Side-chain substitutions in a nanobody against an Mth938-like protein

We start with a 123-residue nanobody that has no dependable modelled position on its target, an Mth938-like domain-containing protein from a Gammaproteobacteria bacterium. Every structure and binding outcome here comes from computation, and none from measurement.

Target sequence: MKMALDDTGGRNVITAYEPGRVTVRERVFERSVIILPTTLHADWRVTDTRALRASDFGPLLEKPPEVVILGSGDAQLFPNPSVMTTLMDLGVGIEVMDNAAACRTYNILLAEDRHVALALIFAADAESIDPGP

Starting nanobody: QVQLQESGGGLVQPGGSLRLSCAASGDINSRTRMGWYRQAPGHQRELVAVKGYKDGAFYTESVKGRFTISRDNARKMVYLQMNSLKPEDTAVYYCNALPRSGSSGYRDPEDYWGQGTQVTVSS

The two are predicted to dock like this:
């Protein structure tokens, strides 16, 4: 799915999405990523929505957005309810949808000058383990 | 208007403890986001801890298990208990308040900051 580039003033607009791949302006990401209007966190190591913890959103807490649009992959999948309530307790709104819908919603809110973050989860390859540091 | 006054900083040996206090005054309520940040010389200010409106708390990874943030809404106080202090914890510590906008518009609400309190951890 391709999305037209709107008048965003050079901010991080989603220009394309397909399962496993997102394009932010001209950069392609194939791993989970948090995208903000002027910054992004490409080192986000979340690969499973059901294992998500509130602490995984630590990068957002420095300057918290009004809402995080969480893309849970190819279909909507809600994280543990305690994650959602903990984020809201910490002053971070959260909305959950599939990745394609999340990209569209983020672009709409970005075009409205909303302080929004997009968090996209891409699953790791089957049987693949990223051992981290 | 919100005003924040930090206290409790000082010089302490490695492994020691300090308790920072932040007294808030003005138009602040239980839904105001409260937290602690720190800034070492030559570094950017970084988040240390955030206390949620209810039971939640967030800590940056380097202080987890050593620092505890707490909040007394009735007294408009926020605290940071710092245990097992290390030289890398040396910084000016700032109390921060961020009122929640509540509006549907995209905007960055204005933060309030204290003047900071110095914490120095040295042998």
């Amino acid at each position: 799915m391709k999305m037209a580039l709107d008048d965003t003033g050079g901010r991080n607009v989603i220009t394309a999405y397909e399962p496993g791949r997102v394009t932010v302006r001209e950069r392609v990401f194939e791993r989970s990523v948090i995208i903000l209007p002027t910054t992004l966190h490409a080192d986000w190591r979340v690969t499973d929505t059901r294992a998500l913890r509130a602490s995984d959103f630590g990068p957002l807490l420095e300057k918290p957005p009004e809402v995080v649009i969480l893309g849970s992959g190819d279909a909507q999948l809600f994280p543990n309810p305690s994650v959602m309530t903990t984020l809201m307790d910490l002053g971070v709104g959260i909305e959950v949808m599939d990745n394609a819908a999340a990209c569209r919603t983020y672009n709409i809110l970005l075009a409205e000058d909303r302080h929004v973050a997009l968090a996209l989860i891409f699953a790791a390859d089957a049987e693949s383990i990223d051992p981290g540091p | 208007q919100v005003q924040l006054q930090e206290s409790g900083g000082g010089l302490v040996q490695p492994g020691g403890s300090l308790r920072l206090s932040c007294a808030a005054s003005g138009d602040i309520n239980s839904r105001t986001r409260m937290g602690w940040y720190r800034q070492a010389p030559g570094h950017q200010r970084e988040l240390v801890a955030v206390k949620g409106y209810k039971d939640g708390a967030f800590y940056t990874e380097s202080v987890k298990g050593r620092f505890t943030i707490s909040r007394d809404n009735a007294r408009k106080m926020v605290y940071l208990q710092m245990n097992s202090l290390k030289p890398e914890d040396t910084a000016v510590y700032y109390c921060n308040a961020l009122p929640r906008s509540g509006s549907s518009g995209y905007r960055d609400p204005e933060d309030y900051w204290g003047q900071g309190t110095q914490v120095t951890v040295s042998s």

Numbering runs sequentially along each chain, without an antibody scheme. Residues belong to the nanobody unless marked as the target's. Each mutant is made from, and compared with, the best design so far, the incumbent.

1. G105 and Y106, in CDR3, have no reliable contacts to begin with. If G105F and Y106E were adopted, would they be worth keeping? Result: Yes, predicted binding improves, and this mutant becomes the incumbent. F105 lies against target E95 and L109, and both new residues make backbone-mediated hydrogen bonds with target R114. The added ring plausibly anchors the loop, though we cannot separate the two substitutions.

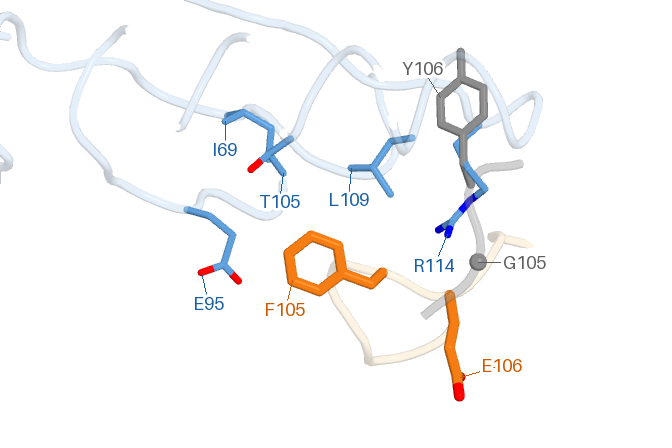
Y106E and G105F near target E95, L109 and R114, with old side chains gray, new ones orange and target residues blue. These views use one predicted model apiece and draw its polar contacts as dashes; a bond that most other predictions lack is treated as absent in the text.

2. R33 in CDR1 hydrogen-bonds to the backbone of target L61 and L90 and rests on target P64. D108 in CDR3 touches target E66 and forms a backbone hydrogen bond with it. Can R33Y with D108E be regarded as beneficial? Result: No, the pair is predicted to be severely detrimental, leaving no reliable placement. Tyrosine probably cannot match arginine's reach to several backbone carbonyls, but the longer acid beside target E66 may also hurt.

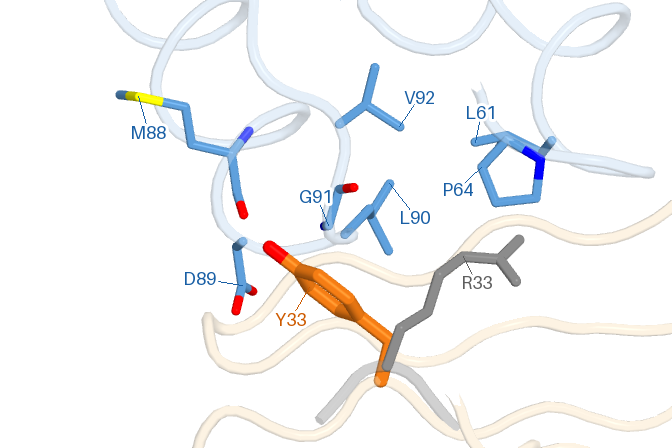
R33Y near target L61, P64 and L90.

3. K54 in CDR2 forms a backbone hydrogen bond with target D89. Is the K54S mutant predicted to be the better binder? Result: No, it is predicted far worse, and the model cannot place it reliably. Serine could make the same backbone bond, so that contact does not explain the loss. Perhaps this position needs more side-chain bulk.

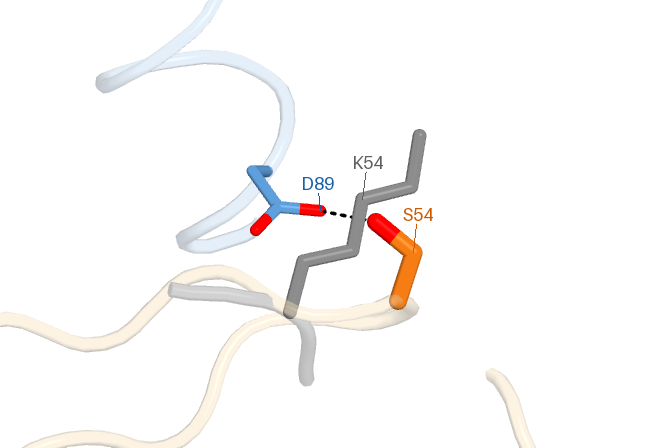
K54S beside target D89.

4. In CDR2, G52 grazes target D89 and L90, while F58 lies against target G58, L61 and L90. F105 contacts target E95, L109 and R114. Suppose we swap in G52R, F58H and F105I: is that an upgrade? Result: No, it is a large predicted downgrade, with no settled binding arrangement. Crowding at 52, a more polar ring at 58 or the lost ring at 105 could each be responsible.

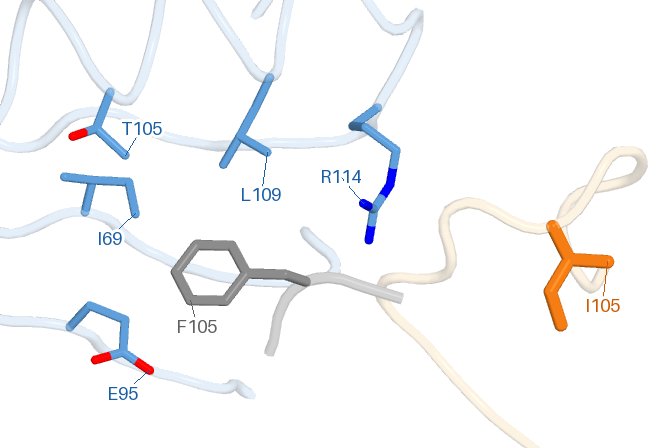
F105I near target E95, L109 and R114.

5. G52 skirts target D89 and L90, and L98 in CDR3 touches target P64. R107 hydrogen-bonds to the backbone of target E112, close to the like charge of target R114. With G52L, L98M and R107T, would the nanobody lose grip? Result: Yes, its predicted grip loosens greatly, and its position becomes uncertain. Again a side chain replaces G52, which is suggestive, but three changes share the blame.

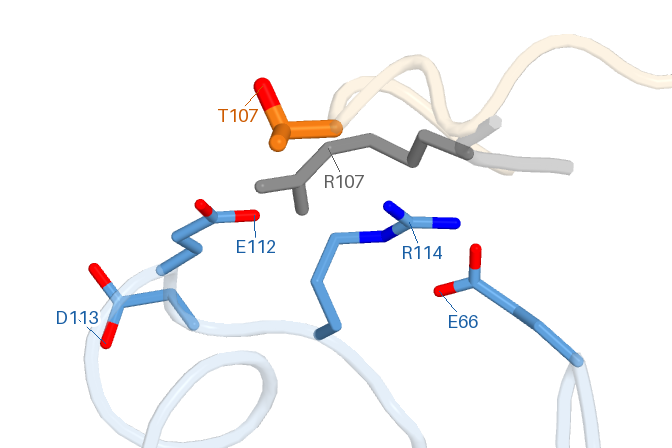
R107T near target E112, D113 and R114.

6. R100 in CDR3 leans on target G91 and hydrogen-bonds to its backbone. G52 still borders target D89 and L90, and F105 covers target E95 and L109. Would G52S, R100N and F105Q be worth adopting? Result: No, predicted binding declines steeply, and no trustworthy complex emerges. Asparagine may be too short to reach target G91 and glutamine too polar to replace the ring, and even serine may crowd position 52.

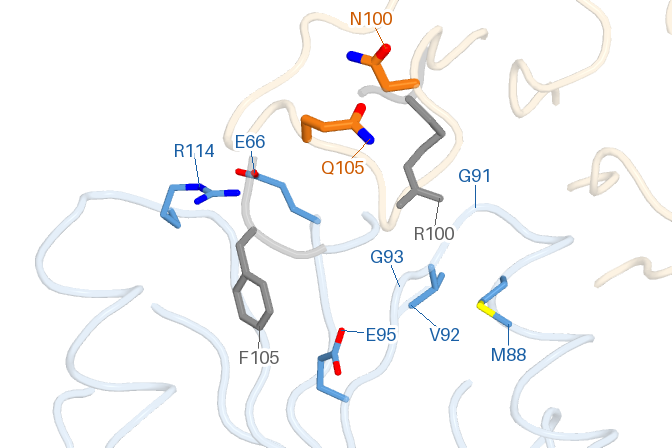
F105Q and R100N near target G91, E95 and R114.

7. R33 bonds to the backbone of target L61 and L90, and R100 to that of target G91. Can R33G with R100K be counted as beneficial? Result: No, it is strongly detrimental in the model, which finds no firm placement. Lysine keeps the charge but offers fewer hydrogen-bonding options, while glycine removes a side chain entirely. We cannot tell which loss matters more.

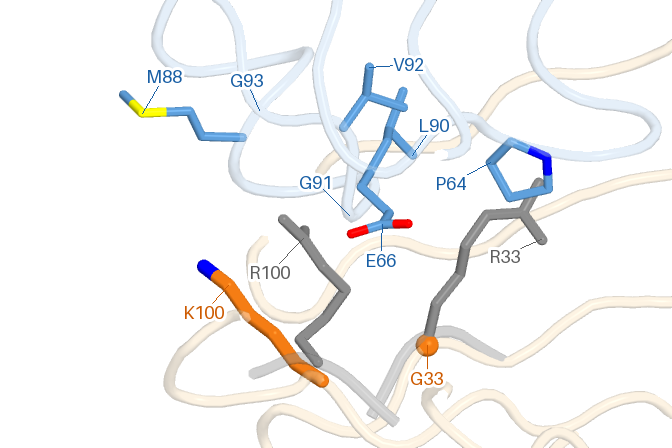
R33G and R100K near target P64, L90 and G91.

8. G52 makes only glancing contact with target D89 and L90. Is G52Y alone predicted to give a better binder? Result: No, it is predicted far worse, with no dependable position on the target. This time the substitution is isolated. Glycine probably allows a close approach or a particular CDR2 shape, which would also fit the mutants carrying arginine, leucine and serine here.

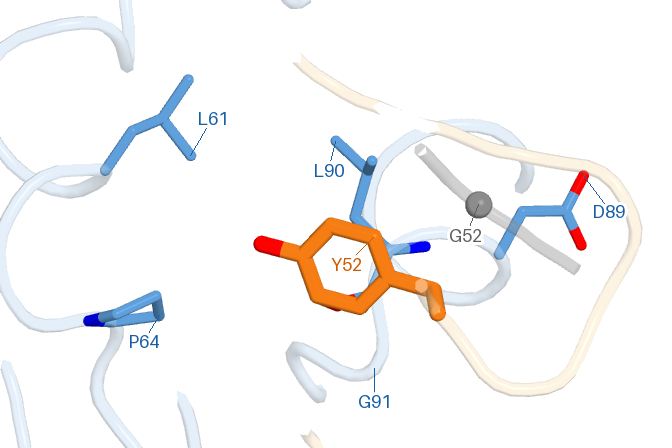
G52Y near target L61, D89 and L90.

9. Y53 in CDR2 makes a backbone hydrogen bond with target D89, and R100 holds target G91. Suppose we introduce Y53K and R100Y: is that an upgrade? Result: No, the model gives a major downgrade and no convincing complex. Placing lysine near an aspartate does not save this pair. Losing the arginine's hydrogen bond is one plausible cause, and losing the ring at 53 is another.

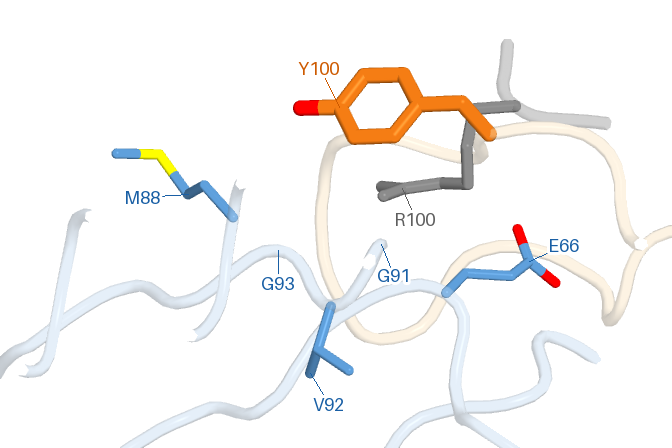
R100Y near target E66, G91 and V92.

10. S103 in CDR3 has no lasting contact with the target. Would the S103G mutant lose grip? Result: No, its predicted grip tightens, and it becomes the incumbent. G103 makes no lasting contact either, and neighbouring S104 stops touching target V67. The contacts do not explain the gain, though glycine may let the loop turn more comfortably.

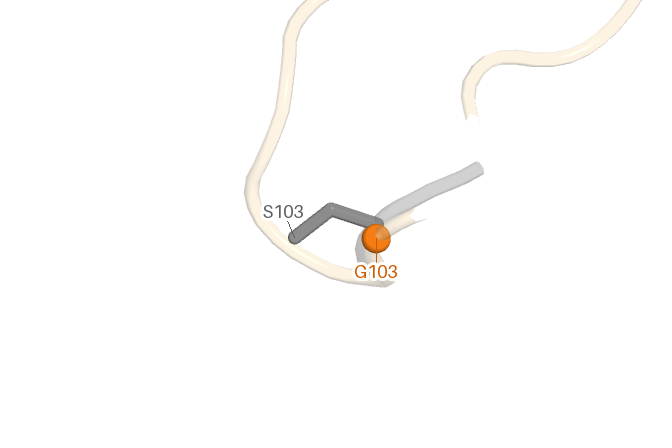
S103G, with no target residue close enough to be drawn.

11. In CDR2, V50 touches target L90, and F58 rests against target G58 and L61. Would V50L with F58I be worth keeping? Result: No, predicted binding falls sharply. The nanobody shifts, with L50 meeting target L61 and I58 meeting target L61 and L90. R107 gains a salt bridge with target D113, Y53 touches target D89 and F105 touches target E66, but L47 leaves target L61 and S104 leaves target E95. Shape seems to matter here as well as hydrophobicity, and new contacts need not mean a better fit.

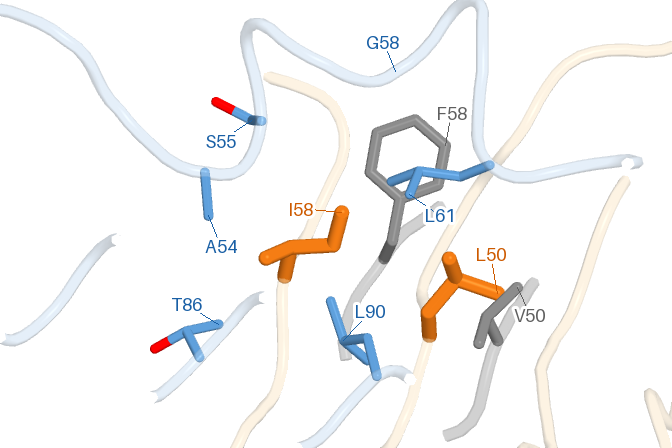
F58I and V50L near target G58, L61 and L90.

12. A57 in CDR2 brushes target L90, and F58 covers target G58 and L61. R107 bonds to the backbone of target E112 while pressing against target R114. Can A57T, F58Y and R107G be regarded as beneficial? Result: Yes, they are predicted to help, and all three pass into the new incumbent. T57 and Y58 keep their predecessors' contacts, while G107 has no steady partner. Relief of repulsion between the arginines may contribute, but nothing isolates it, and the earlier mutant containing R107T fared badly.

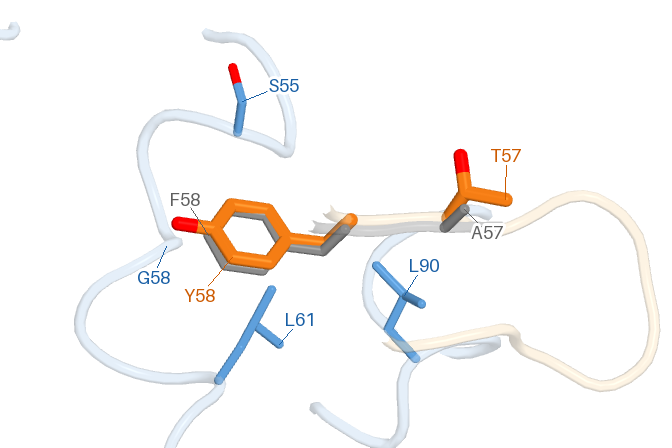
F58Y and A57T near target G58, L61 and L90.

13. R33 bonds to the backbone of target L61 and touches target P64 and L90. R100 bonds to the backbone of target P65 and G91, and F105 now leans on target R114. Is the R33N, R100E, F105E mutant predicted to bind better? Result: No, it is predicted far worse and cannot be positioned reliably. Both arginines go, and two acids arrive near a surface bearing target E66 and E95, so lost bonds and repulsion are both plausible.

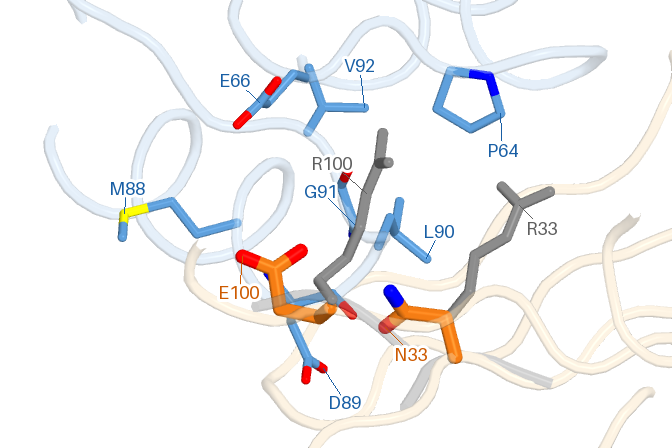
R33N and R100E near target P64, E66, L90 and G91.

14. Y58 lies against target G58 and L61. Suppose we swap in Y58G: is that an upgrade? Result: No, it is a large predicted downgrade, leaving no settled arrangement. The target's glycine probably exposes a flat patch of helix that a broad, largely nonpolar ring covers well. That reading fits phenylalanine and tyrosine serving here while the histidine and isoleucine mutants fare poorly.

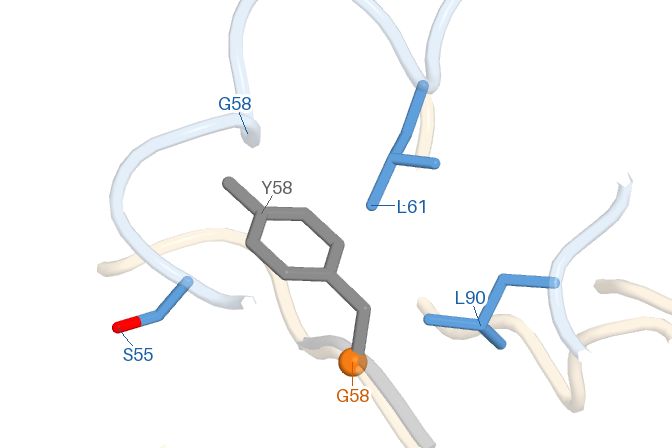
Y58G near target S55, G58 and L61.

15. G103 has no persistent partner, and S104 only skims target E66. With G103H and S104R, would the nanobody lose grip? Result: No, its predicted grip stays about the same, and the incumbent remains. H103 finds no steady contact, while R104 touches target V67 and E95 and forms a salt bridge with the latter. The bridge may be worth little against competing water, or giving up glycine may cancel its benefit.

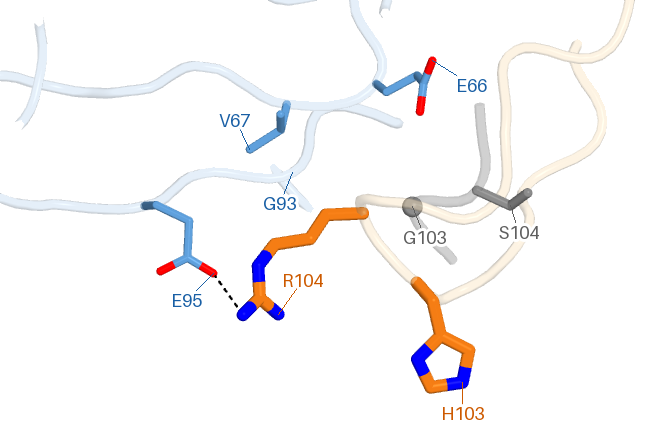
S104R and G103H near target E66, V67 and E95.

16. L98 sits against target P64. Would L98F be worth adopting? Result: No, predicted binding declines. F98 only grazes target P64 and G91, and K54 no longer rests against target D89. The larger, rigid ring seems to fit less snugly than leucine and may disturb the neighbouring loop.

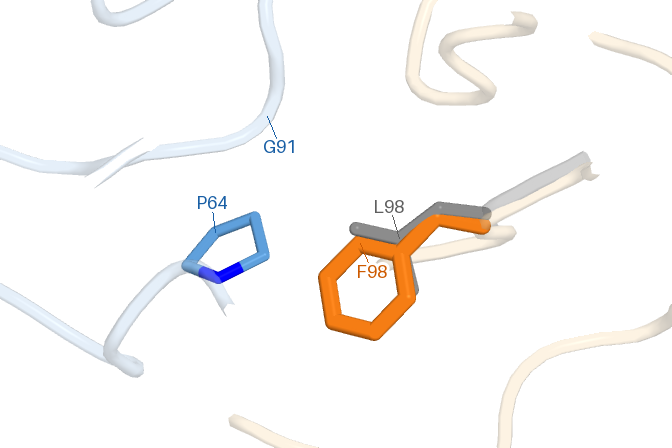
L98F near target P64 and G91.

17. In the incumbent's CDR3, neither P99 nor E106 holds a steady target contact. Can P99Q with E106W be counted as beneficial? Result: Yes, predicted binding improves, and this mutant becomes the incumbent. W106 settles against target L109, Q99 has no steady partner, and R33 loses touch with target P64. Covering a leucine with tryptophan is a plausible gain, but removing proline may also help the loop.

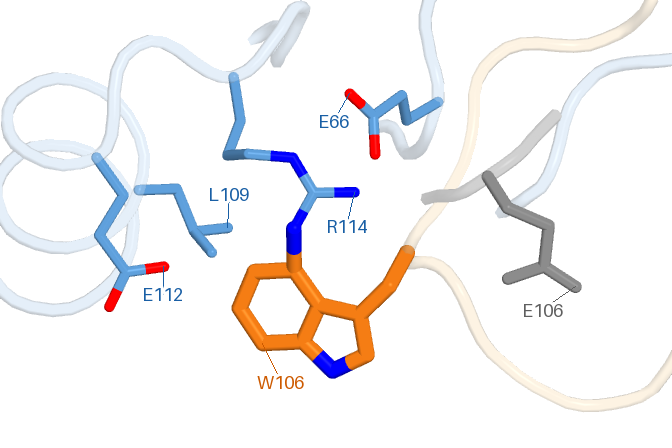
E106W near target L109, E112 and R114.

18. K54 rests against target D89 and makes a backbone hydrogen bond with it. Is K54T predicted to be the better binder? Result: No, it is predicted comparable, so K54 stays. T54 keeps the backbone bond and adds hydrogen bonding to target D89, while W106 loses contact with target L109. Positive charge therefore seems dispensable here. Threonine's extra methyl may supply bulk that serine lacks, although serine was tried in an earlier incumbent.

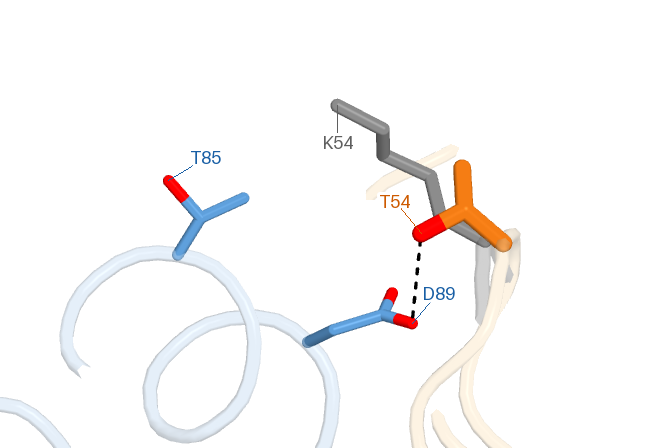
K54T near target T85 and D89.

The best design overall is mutant 17, which differs from the start by A57T, F58Y, P99Q, S103G, G105F, Y106W and R107G. It is predicted to bind far better than the starting nanobody, with a confidently modelled interface.

Final nanobody: QVQLQESGGGLVQPGGSLRLSCAASGDINSRTRMGWYRQAPGHQRELVAVKGYKDGTYYTESVKGRFTISRDNARKMVYLQMNSLKPEDTAVYYCNALQRSGGSFWGDPEDYWGQGTQVTVSS

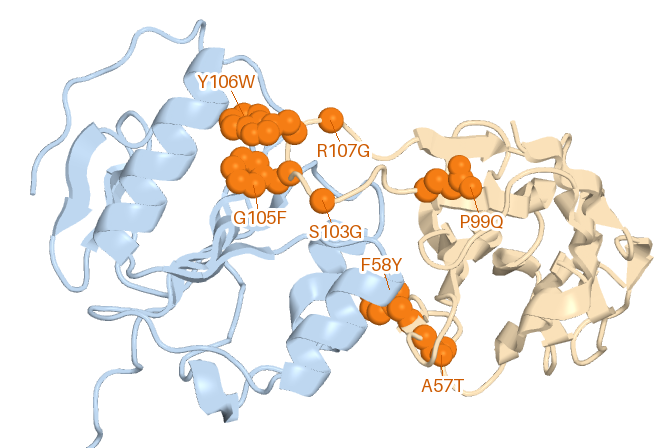
The final complex, with the target pale blue, the nanobody pale orange and side chains that differ from the start as orange spheres.

So what does this target want? The predictions favor long hydrogen-bond donors that reach its backbone: R33 for target L61 and L90, and R100 for target P65, E66 and G91. Every mutant replacing either fares badly, although each carries other changes too. In CDR2, residues 53 to 56 hold target D89 through backbone hydrogen bonds, with glycine favored at 52 and lysine or threonine at 54.

The predictions also favor nonpolar side chains of the right shape: tyrosine or phenylalanine at 58 over target G58 and L61, leucine at 98 on target P64, F105 on target V67 and E95, and W106 on target L109. Glycine suits 103 and is accommodated at 107, which in the final model makes a backbone hydrogen bond with target E66. D108 also touches that glutamate despite their like charges. Framework Y37 and L47 complete the interface around target E62, with L47 also meeting target L61, though neither is varied here.

On these predictions, avoid a side chain at 52, serine at 54, loss of the ring at 58 and phenylalanine at 98, and be wary of replacing R33, R100 or F105. Do not assume that an extra salt bridge means tighter predicted binding.